# Nanobody variants against RNA polymerase subunit sigma-70

The target was RNA polymerase subunit sigma-70 from Bacteroidota.

Target sequence: MYAMTKEEKQKRFTLFLKEHQGIIRKLCRGYSNNVEDFEDNVQEVHYQLWKSIDRFEERSSAGTWVYRLTLNVCLYNLSKRKKRVDYPMEGKVVTELADAKHEFFREDGPVRILYDSIALLKPIERTIIMLYLEKKEHAVIAEVVGLSVSNVGVKVNRIKKKLKEIVNERLAGNVE

Starting nanobody, numbered sequentially: EVQLVESGGGLVQAGGSLRLSCVASGIDDEFDHVAWYRQPPGNERDWVATIDDDDASYADSVKGRFTVSRDNAKNTLYLQMNSLEPEDTATYYCWDWDEEIWGQGTLVTVSS

Structure prediction before any mutation:
Amino acid sequence: MYAMTKEEKQKRFTLFLKEHQGIIRKLCRGYSNNVEDFEDNVQEVHYQLWKSIDRFEERSSAGTWVYRLTLNVCLYNLSKRKKRVDYPMEGKVVTELADAKHEFFREDGPVRILYDSIALLKPIERTIIMLYLEKKEHAVIAEVVGLSVSNVGVKVNRIKKKLKEIVNERLAGNVE
Amino acid sequence: EVQLVESGGGLVQAGGSLRLSCVASGIDDEFDHVAWYRQPPGNERDWVATIDDDDASYADSVKGRFTVSRDNAKNTLYLQMNSLEPEDTATYYCWDWDEEIWGQGTLVTVSS
Repeated sequence: MYAMTKEEKQKRFTLFLKEHQGIIRKLCRGYSNNVEDFEDNVQEVHYQLWKSIDRFEERSSAGTWVYRLTLNVCLYNLSKRKKRVDYPMEGKVVTELADAKHEFFREDGPVRILYDSIALLKPIERTIIMLYLEKKEHAVIAEVVGLSVSNVGVKVNRIKKKLKEIVNERLAGNVE
Repeated sequence: EVQLVESGGGLVQAGGSLRLSCVASGIDDEFDHVAWYRQPPGNERDWVATIDDDDASYADSVKGRFTVSRDNAKNTLYLQMNSLEPEDTATYYCWDWDEEIWGQGTLVTVSS
């Protein structure tokens, strides 16, 4: 019998959120241009997780399934926004420059600089570095993003250097 | 405007073969970081295979049966699918990491 009771499903869902909500929100942060997109992405991930948790294969390592599900939601919505070909980029910039950073994430100082720097990376680079910063092994990252483990290793090194340069440049600007 | 168009899907018997194509239009640079995903009916989109520059990677479920390749002169990504199984039934999507866009998909149905 494959169906879980509603009570068992709710317990499993709550456990997954308790363990993985941090990375879910961080991934959604990296793929969202404003508060509305972020909330939509997080809500959709929660919905898809709830809908699919009965089918979760126990062979998946340590929540790799949750990370892949989150990535799928975010990439789908990213592609959908690109296809509309309107001016969301201008609205995004205006929203993020003034009030969105304080309302959106309530981040300040070095944490804000880190996320702003990550936002300048390509989407695959964002996913790789965010998982790396969450201390995931290269093999887990490779499985999530669909690359070889050796390729992930190369990219992690390049991304870390690129990100360090971006962050240092922003910190130098703040001192002046 | 970049567009990705998948083709080559269809109905095939178990043990058969299909070759899928993904043609990119409007792309400025090489088709360098591209992947095949698939979405079985009622399920999530799953990664199948990736070409990242010249490095090909495969999901465990398709290793040895599927081969991904690329023709840069035609901006086309291919997926050669051999020894097809009913579990391979899905809509197959092309994804370009650099352009951040999906294709519209091509349906593959494998009958037993």

All structures and effects on binding described here were computed from models of the complex, not measured.

## W97D

In the binder's CDR3, W97 rested against target L71, L75, P123 and I124. Following W97D, the complex was predicted to be less stable, and the parent was kept. The variant could not be placed reliably on the target. In this parent, a small charged side chain probably could not make up for the lost hydrophobic surface.

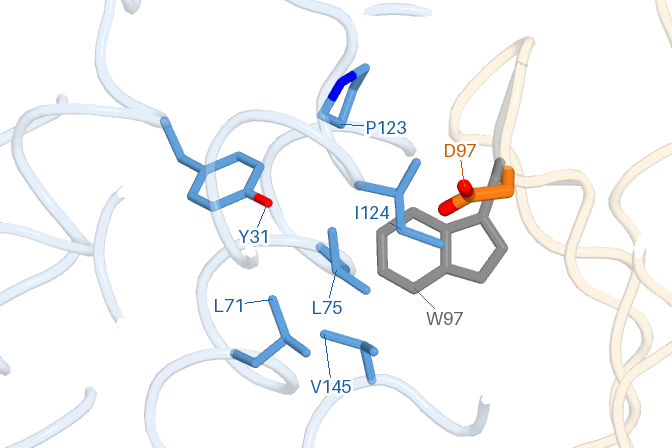
W97D overlaid on the parent's pose near target L71, L75, P123 and I124, with the old side chain gray, the new one orange and target residues blue. Only one of the repeated predictions is pictured each time, with dashes for its possible hydrogen bonds; the text follows the consensus of the predictions, so the two can differ.

## S57K, W97S and I101L

In CDR2, binder S57 touched target L147 and hydrogen-bonded to the S148 backbone. Binder W97 covered the hydrophobic patch, while I101 grazed target S79. This variant's predicted affinity was lower than the parent's, and its binding mode was uncertain. Losing the tryptophan may have contributed, but the three effects could not be separated.

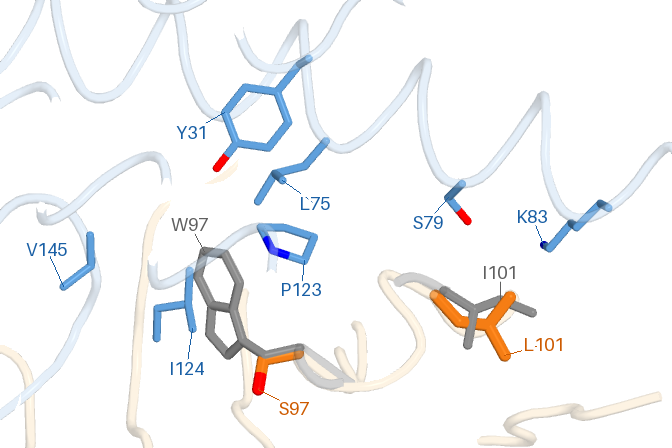
W97S and I101L overlaid on the parent's pose, with target L75, S79, P123 and I124.

## W95L

Binder W95, in CDR3, lay against target L75. With W95L, predicted affinity slipped, and no dependable pose emerged. Leucine is also hydrophobic, so the size or flat shape of the tryptophan ring probably mattered.

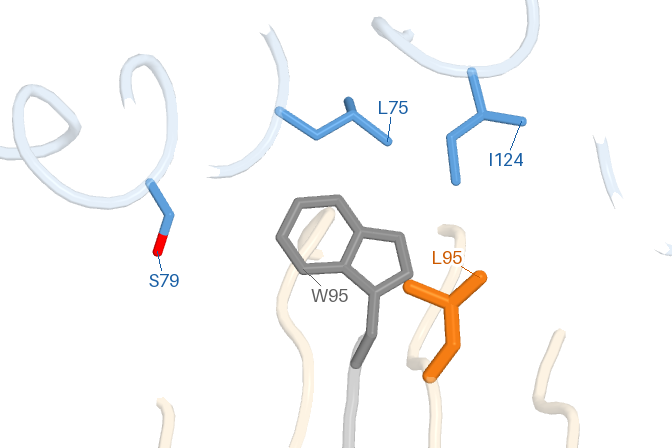
W95L with target L75, S79 and I124.

## D28T

Binder D28, in CDR1, had no lasting contact with the target. Following D28T, the modelled complex was about equally stable, and the parent stayed. Threonine found no partner either. Binder D98 lost its salt bridge to target K122, and binder W102 its contacts with target S79, at no apparent net cost.

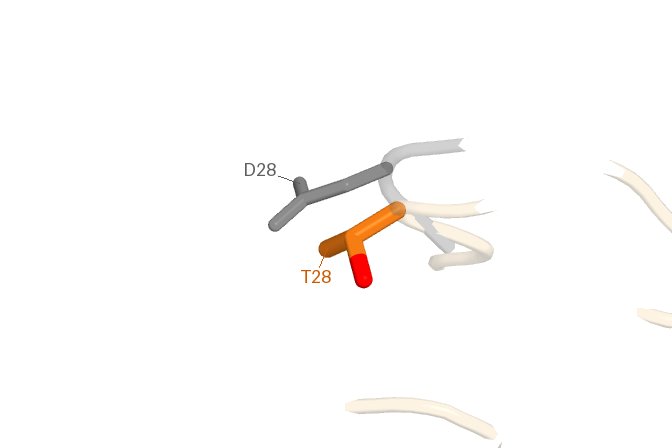
D28T, with no target residue close enough to draw.

## H33Y

Binder H33, in CDR1, only brushed target K155. The H33Y variant's computed affinity was lower than the parent's, and its placement was unreliable. The larger ring may have been hard to accommodate near target I124 and L147.

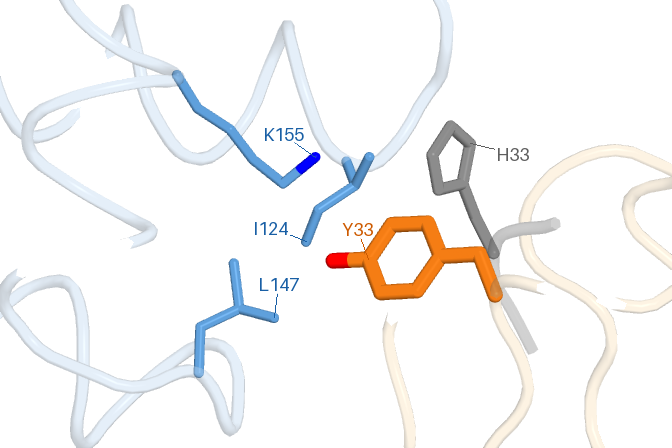
H33Y with target I124, L147 and K155.

## T50N, S57G and I101D

In CDR2, binder T50 and S57 hydrogen-bonded to the backbone of target G146 and S148, respectively. Binder I101 was peripheral, near target S79. With these replacements, predicted affinity fell, and the model found no convincing pose. Disturbing both contacts with the target loop was a plausible cause, though no replacement was tested alone.

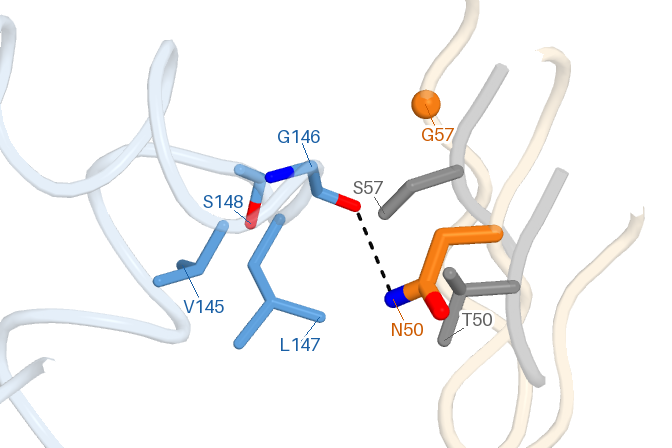
T50N and S57G with target V145, G146, L147 and S148.

## E99K

Binder E99, in CDR3, made only glancing contact with target K82. Following E99K, the complex was predicted to be more stable, and this variant became the parent. The lysine remained just as marginal to the interface, so the contacts did not explain the gain.

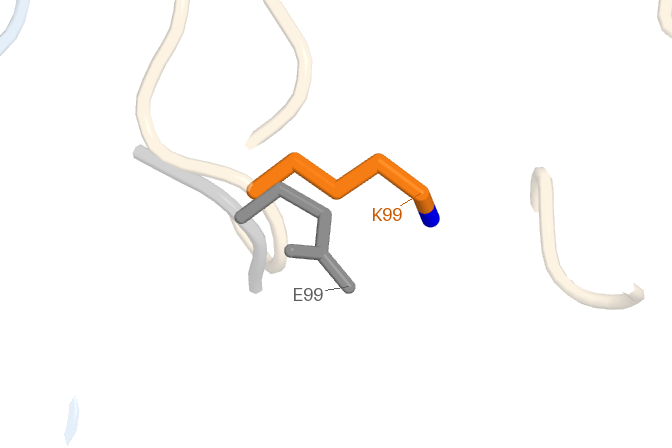
E99K, with no target residue close enough to draw.

## D29G

Binder D29, in CDR1, had no persistent partner on the target. The D29G variant's expected affinity was about the same as the parent's, and it was not carried forward. Glycine also made no steady contact, consistent with a position outside the interface.

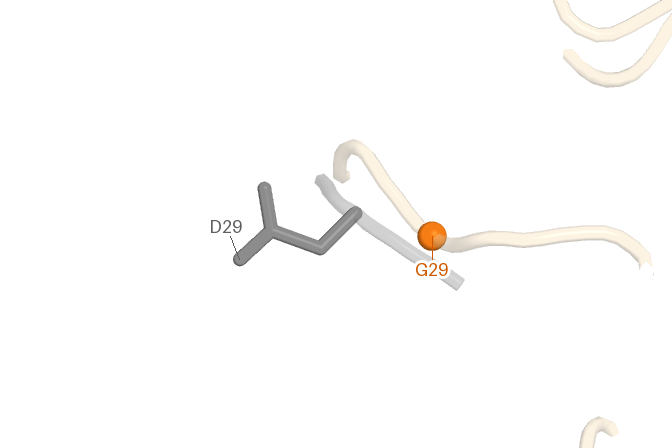
D29G, with no target residue close enough to draw.

## H33L

In this parent, binder H33 made no steady contact with the target. With H33L, predicted affinity climbed, and the variant became the new parent. Leucine packed against target I124. Nearby, binder S57 traded its hydrogen bond to target S148 for packing, and binder D52 lost touch with target L147. A moderately sized aliphatic side chain apparently suited this hydrophobic spot better than histidine or tyrosine.

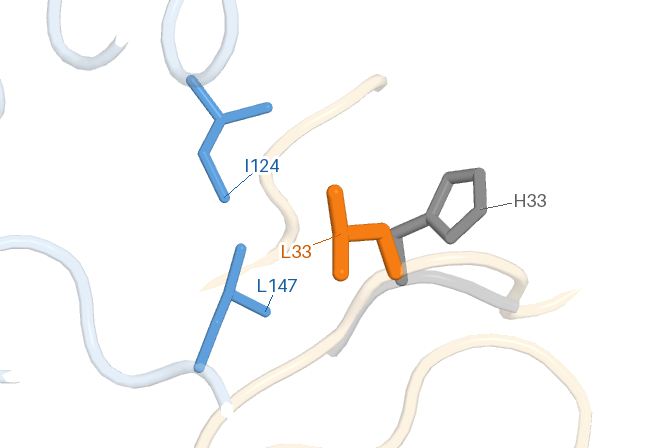
H33L with target I124 and L147.

## W97D alongside L33 and K99

Binder W97 still contacted target L71, L75, P123 and I124. Following W97D, the modelled complex was much less stable than the parent's, and again no reliable pose was found. The two replacements adopted so far evidently did not compensate for removing the ring.

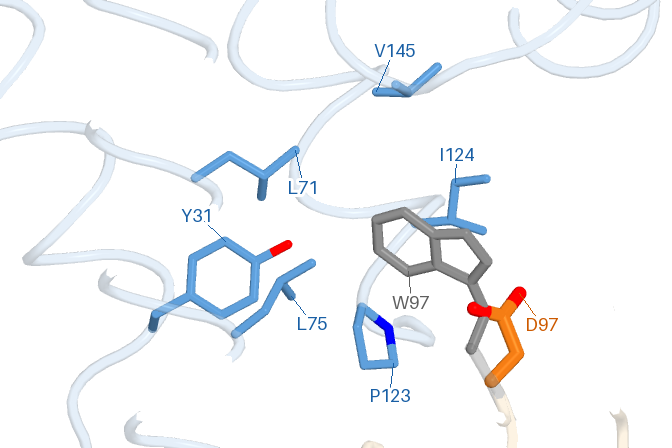
W97D overlaid on the parent's pose, with target L71, L75, P123 and I124.

## D32E, S57N and W97D

Binder D32, in CDR1, lacked a steady partner. Binder S57 lay against target L147 and S148, and W97 occupied its hydrophobic patch. This variant's predicted affinity was far higher than the parent's, and all three replacements were carried forward.

Binder E32 formed a salt bridge with target K122, probably helped by its extra methylene. Binder N57 packed on target G146 and L147 and hydrogen-bonded to the G146 backbone, a bond that binder T50 lost. Binder D97 kept contact with target P123 and I124 and hydrogen-bonded to the I124 backbone. Backbone NH groups at the start of a helix are often good partners for aspartate.

Elsewhere, binder L33 reached target L147, and binder D55 gained packing and a backbone hydrogen bond at target S148. Since W97D alone had been unfavorable, its value seemed to depend on the accompanying replacements.

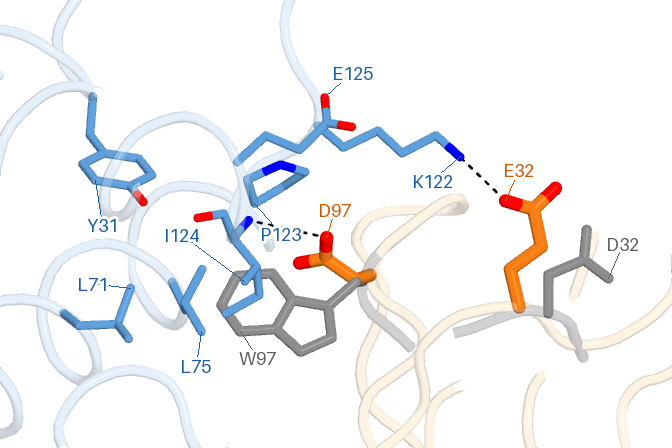
W97D and D32E with target K122, P123, I124 and E125.

## T50N, D55N and E100Y

Binder T50 now only skimmed target V145, G146 and L147. Binder D55, in CDR2, hydrogen-bonded to and packed against target S148 and N151, while E100, in CDR3, touched target P123. With these replacements, predicted affinity dropped sharply, and no trustworthy pose remained. Removing two negative charges beside a lysine-bearing surface may have hurt, but the loss could not be assigned to one replacement.

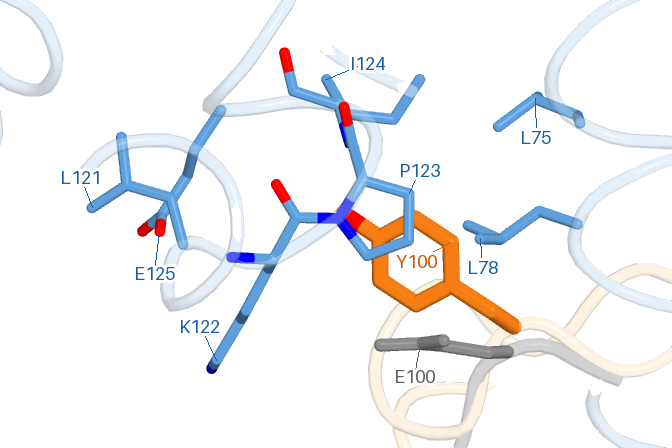
E100Y overlaid on the parent's pose, with target L78, K122 and P123.

## D97W

Binder D97 contacted target P123 and I124 and hydrogen-bonded to the I124 backbone. Following D97W, the computed complex was less stable, so aspartate was retained.

Tryptophan regained target L71 and L75, and binder T50 recovered its bond to target G146. However, the hydrogen bond to target I124 disappeared, as did the links from binder E32, L33 and D55 to target K122, L147 and the S148 backbone, respectively. With E32 and N57 present, the smaller residue apparently allowed a better overall fit.

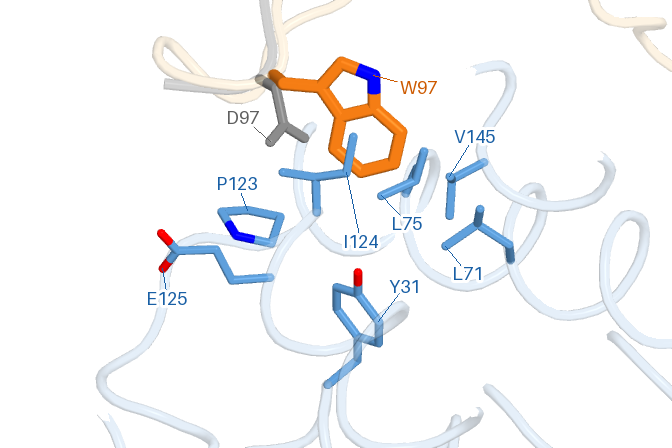
D97W with target L71, L75, P123 and I124.

## D52K

Binder D52, in CDR2, hydrogen-bonded to target N151 and formed a salt bridge with target K155. The D52K variant's predicted affinity was lower than the parent's. Lysine merely packed against target L147 and K155. Binder E44 also lost its salt bridge to target R55, and binder D55 some of its contacts with target S148. Exchanging an attractive charge pair for a repulsive one was the likely cause.

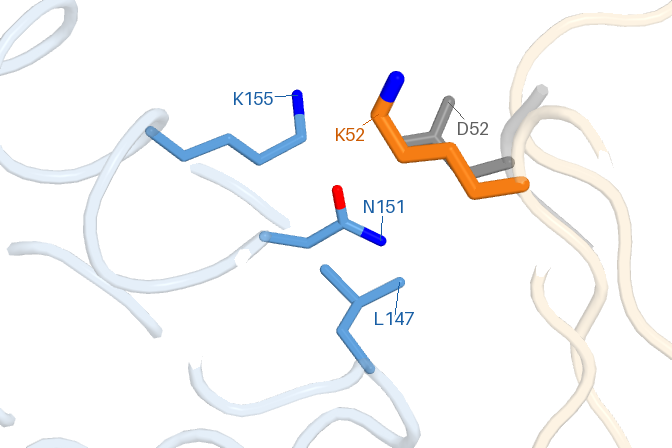
D52K with target L147, N151 and K155.

## E100L

Binder E100 rested against target P123. With E100L, modelled affinity fell steeply. Leucine kept that contact and added target L78, so packing did not explain the loss. The negative charge may have mattered near target K82 and R126, although E100 had no salt bridge in this parent.

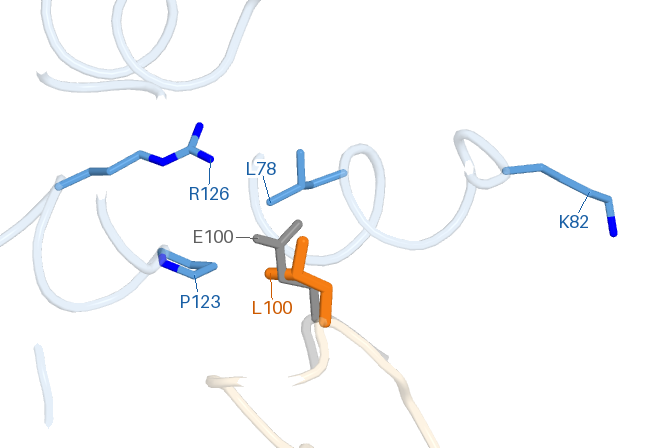
E100L with target L78, K82, P123 and R126.

## L33E, D97W and K99R

Binder L33 packed against target I124 and L147, D97 engaged target P123 and I124, and K99 just reached target K82. Following these replacements, the complex was predicted to be much less stable.

Binder E33 formed a salt bridge with target K155, the R99 backbone hydrogen-bonded to target K82, and W97 covered its former patch. Against this, the leucine's packing was gone, along with binder E32's salt bridge and some of binder D55's contacts with target S148. The drop exceeded that for D97W alone, suggesting a further cost from L33E, K99R or both.

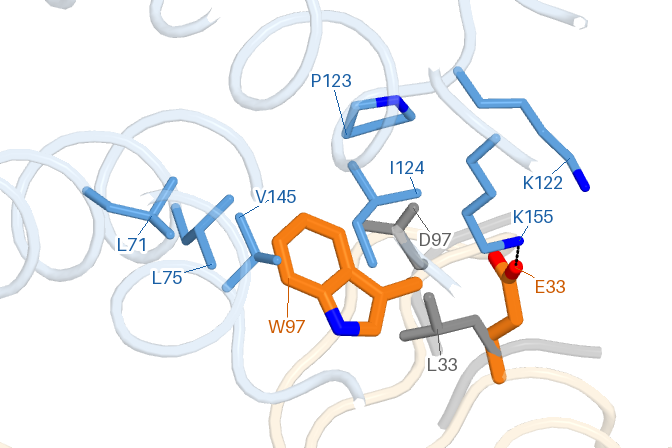
D97W and L33E with target L75, K122, I124 and K155.

## N57S

Binder N57 packed on target G146 and L147 and hydrogen-bonded to the G146 backbone. The N57S variant's predicted affinity was far lower than the parent's, and its pose was uncertain. The shorter serine probably could not anchor this loop as the amide had. The reversion also indicated that E32 without N57 was not enough to support D97.

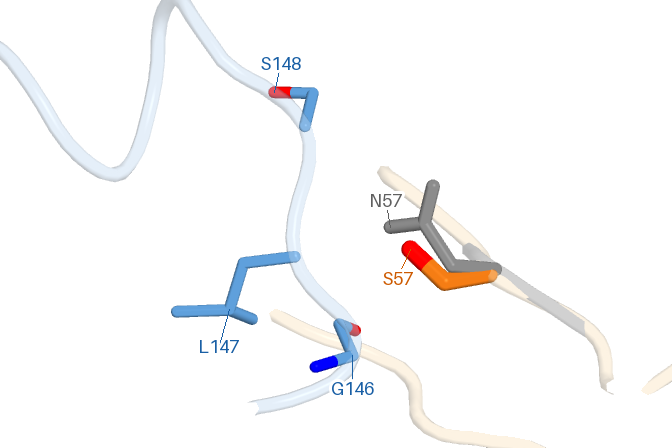
N57S overlaid on the parent's pose, with target G146, L147 and S148.

## The final design and the target's preferences

The best design carried D32E, H33L, S57N, W97D and E99K. It was predicted to bind far better than the starting nanobody, with a confidently modelled interface.

Final sequence: EVQLVESGGGLVQAGGSLRLSCVASGIDDEFELVAWYRQPPGNERDWVATIDDDDANYADSVKGRFTVSRDNAKNTLYLQMNSLEPEDTATYYCWDDDKEIWGQGTLVTVSS

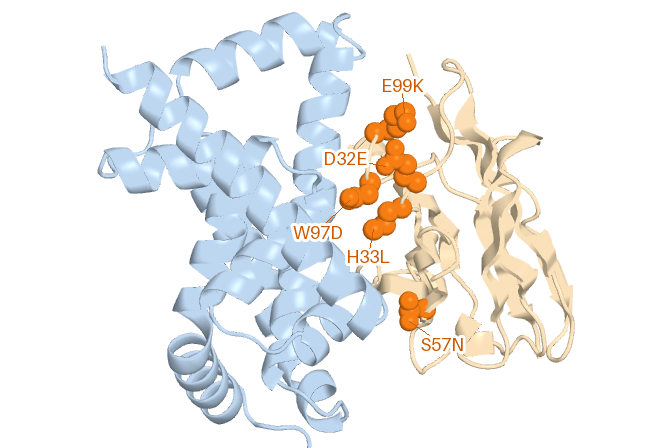
The final complex, with the target pale blue, the binder pale orange and side chains that differ from the start shown as orange spheres.

The predictions favored hydrophobic packing surrounded by acidic side chains. Binder W95 supplied a large ring against target L75 and P123, and L33 a compact aliphatic group against target I124 and L147. Binder E32 and D98 paired with target K122, and binder D52 with target K155. Glutamate at binder position 100 and lysine at 99 were also preferred, for less clear reasons. In the framework, binder E44 contacted target S52 and R55, and binder W47 target R68 and G146, though neither was varied.

Short polar side chains were favored against the target's backbone: binder N57 at G146, D55 at S148 and D97 at I124. Position 97 depended on its surroundings. Tryptophan was preferred while the binder had D32 and S57, and aspartate once it had E32 and N57.

The predictions argued against leucine at binder position 95 or 100, tyrosine at 33, lysine at 52, and pairing D97 with serine at 57. They also discouraged adding hydrophobic contact at the expense of these charges and hydrogen bonds.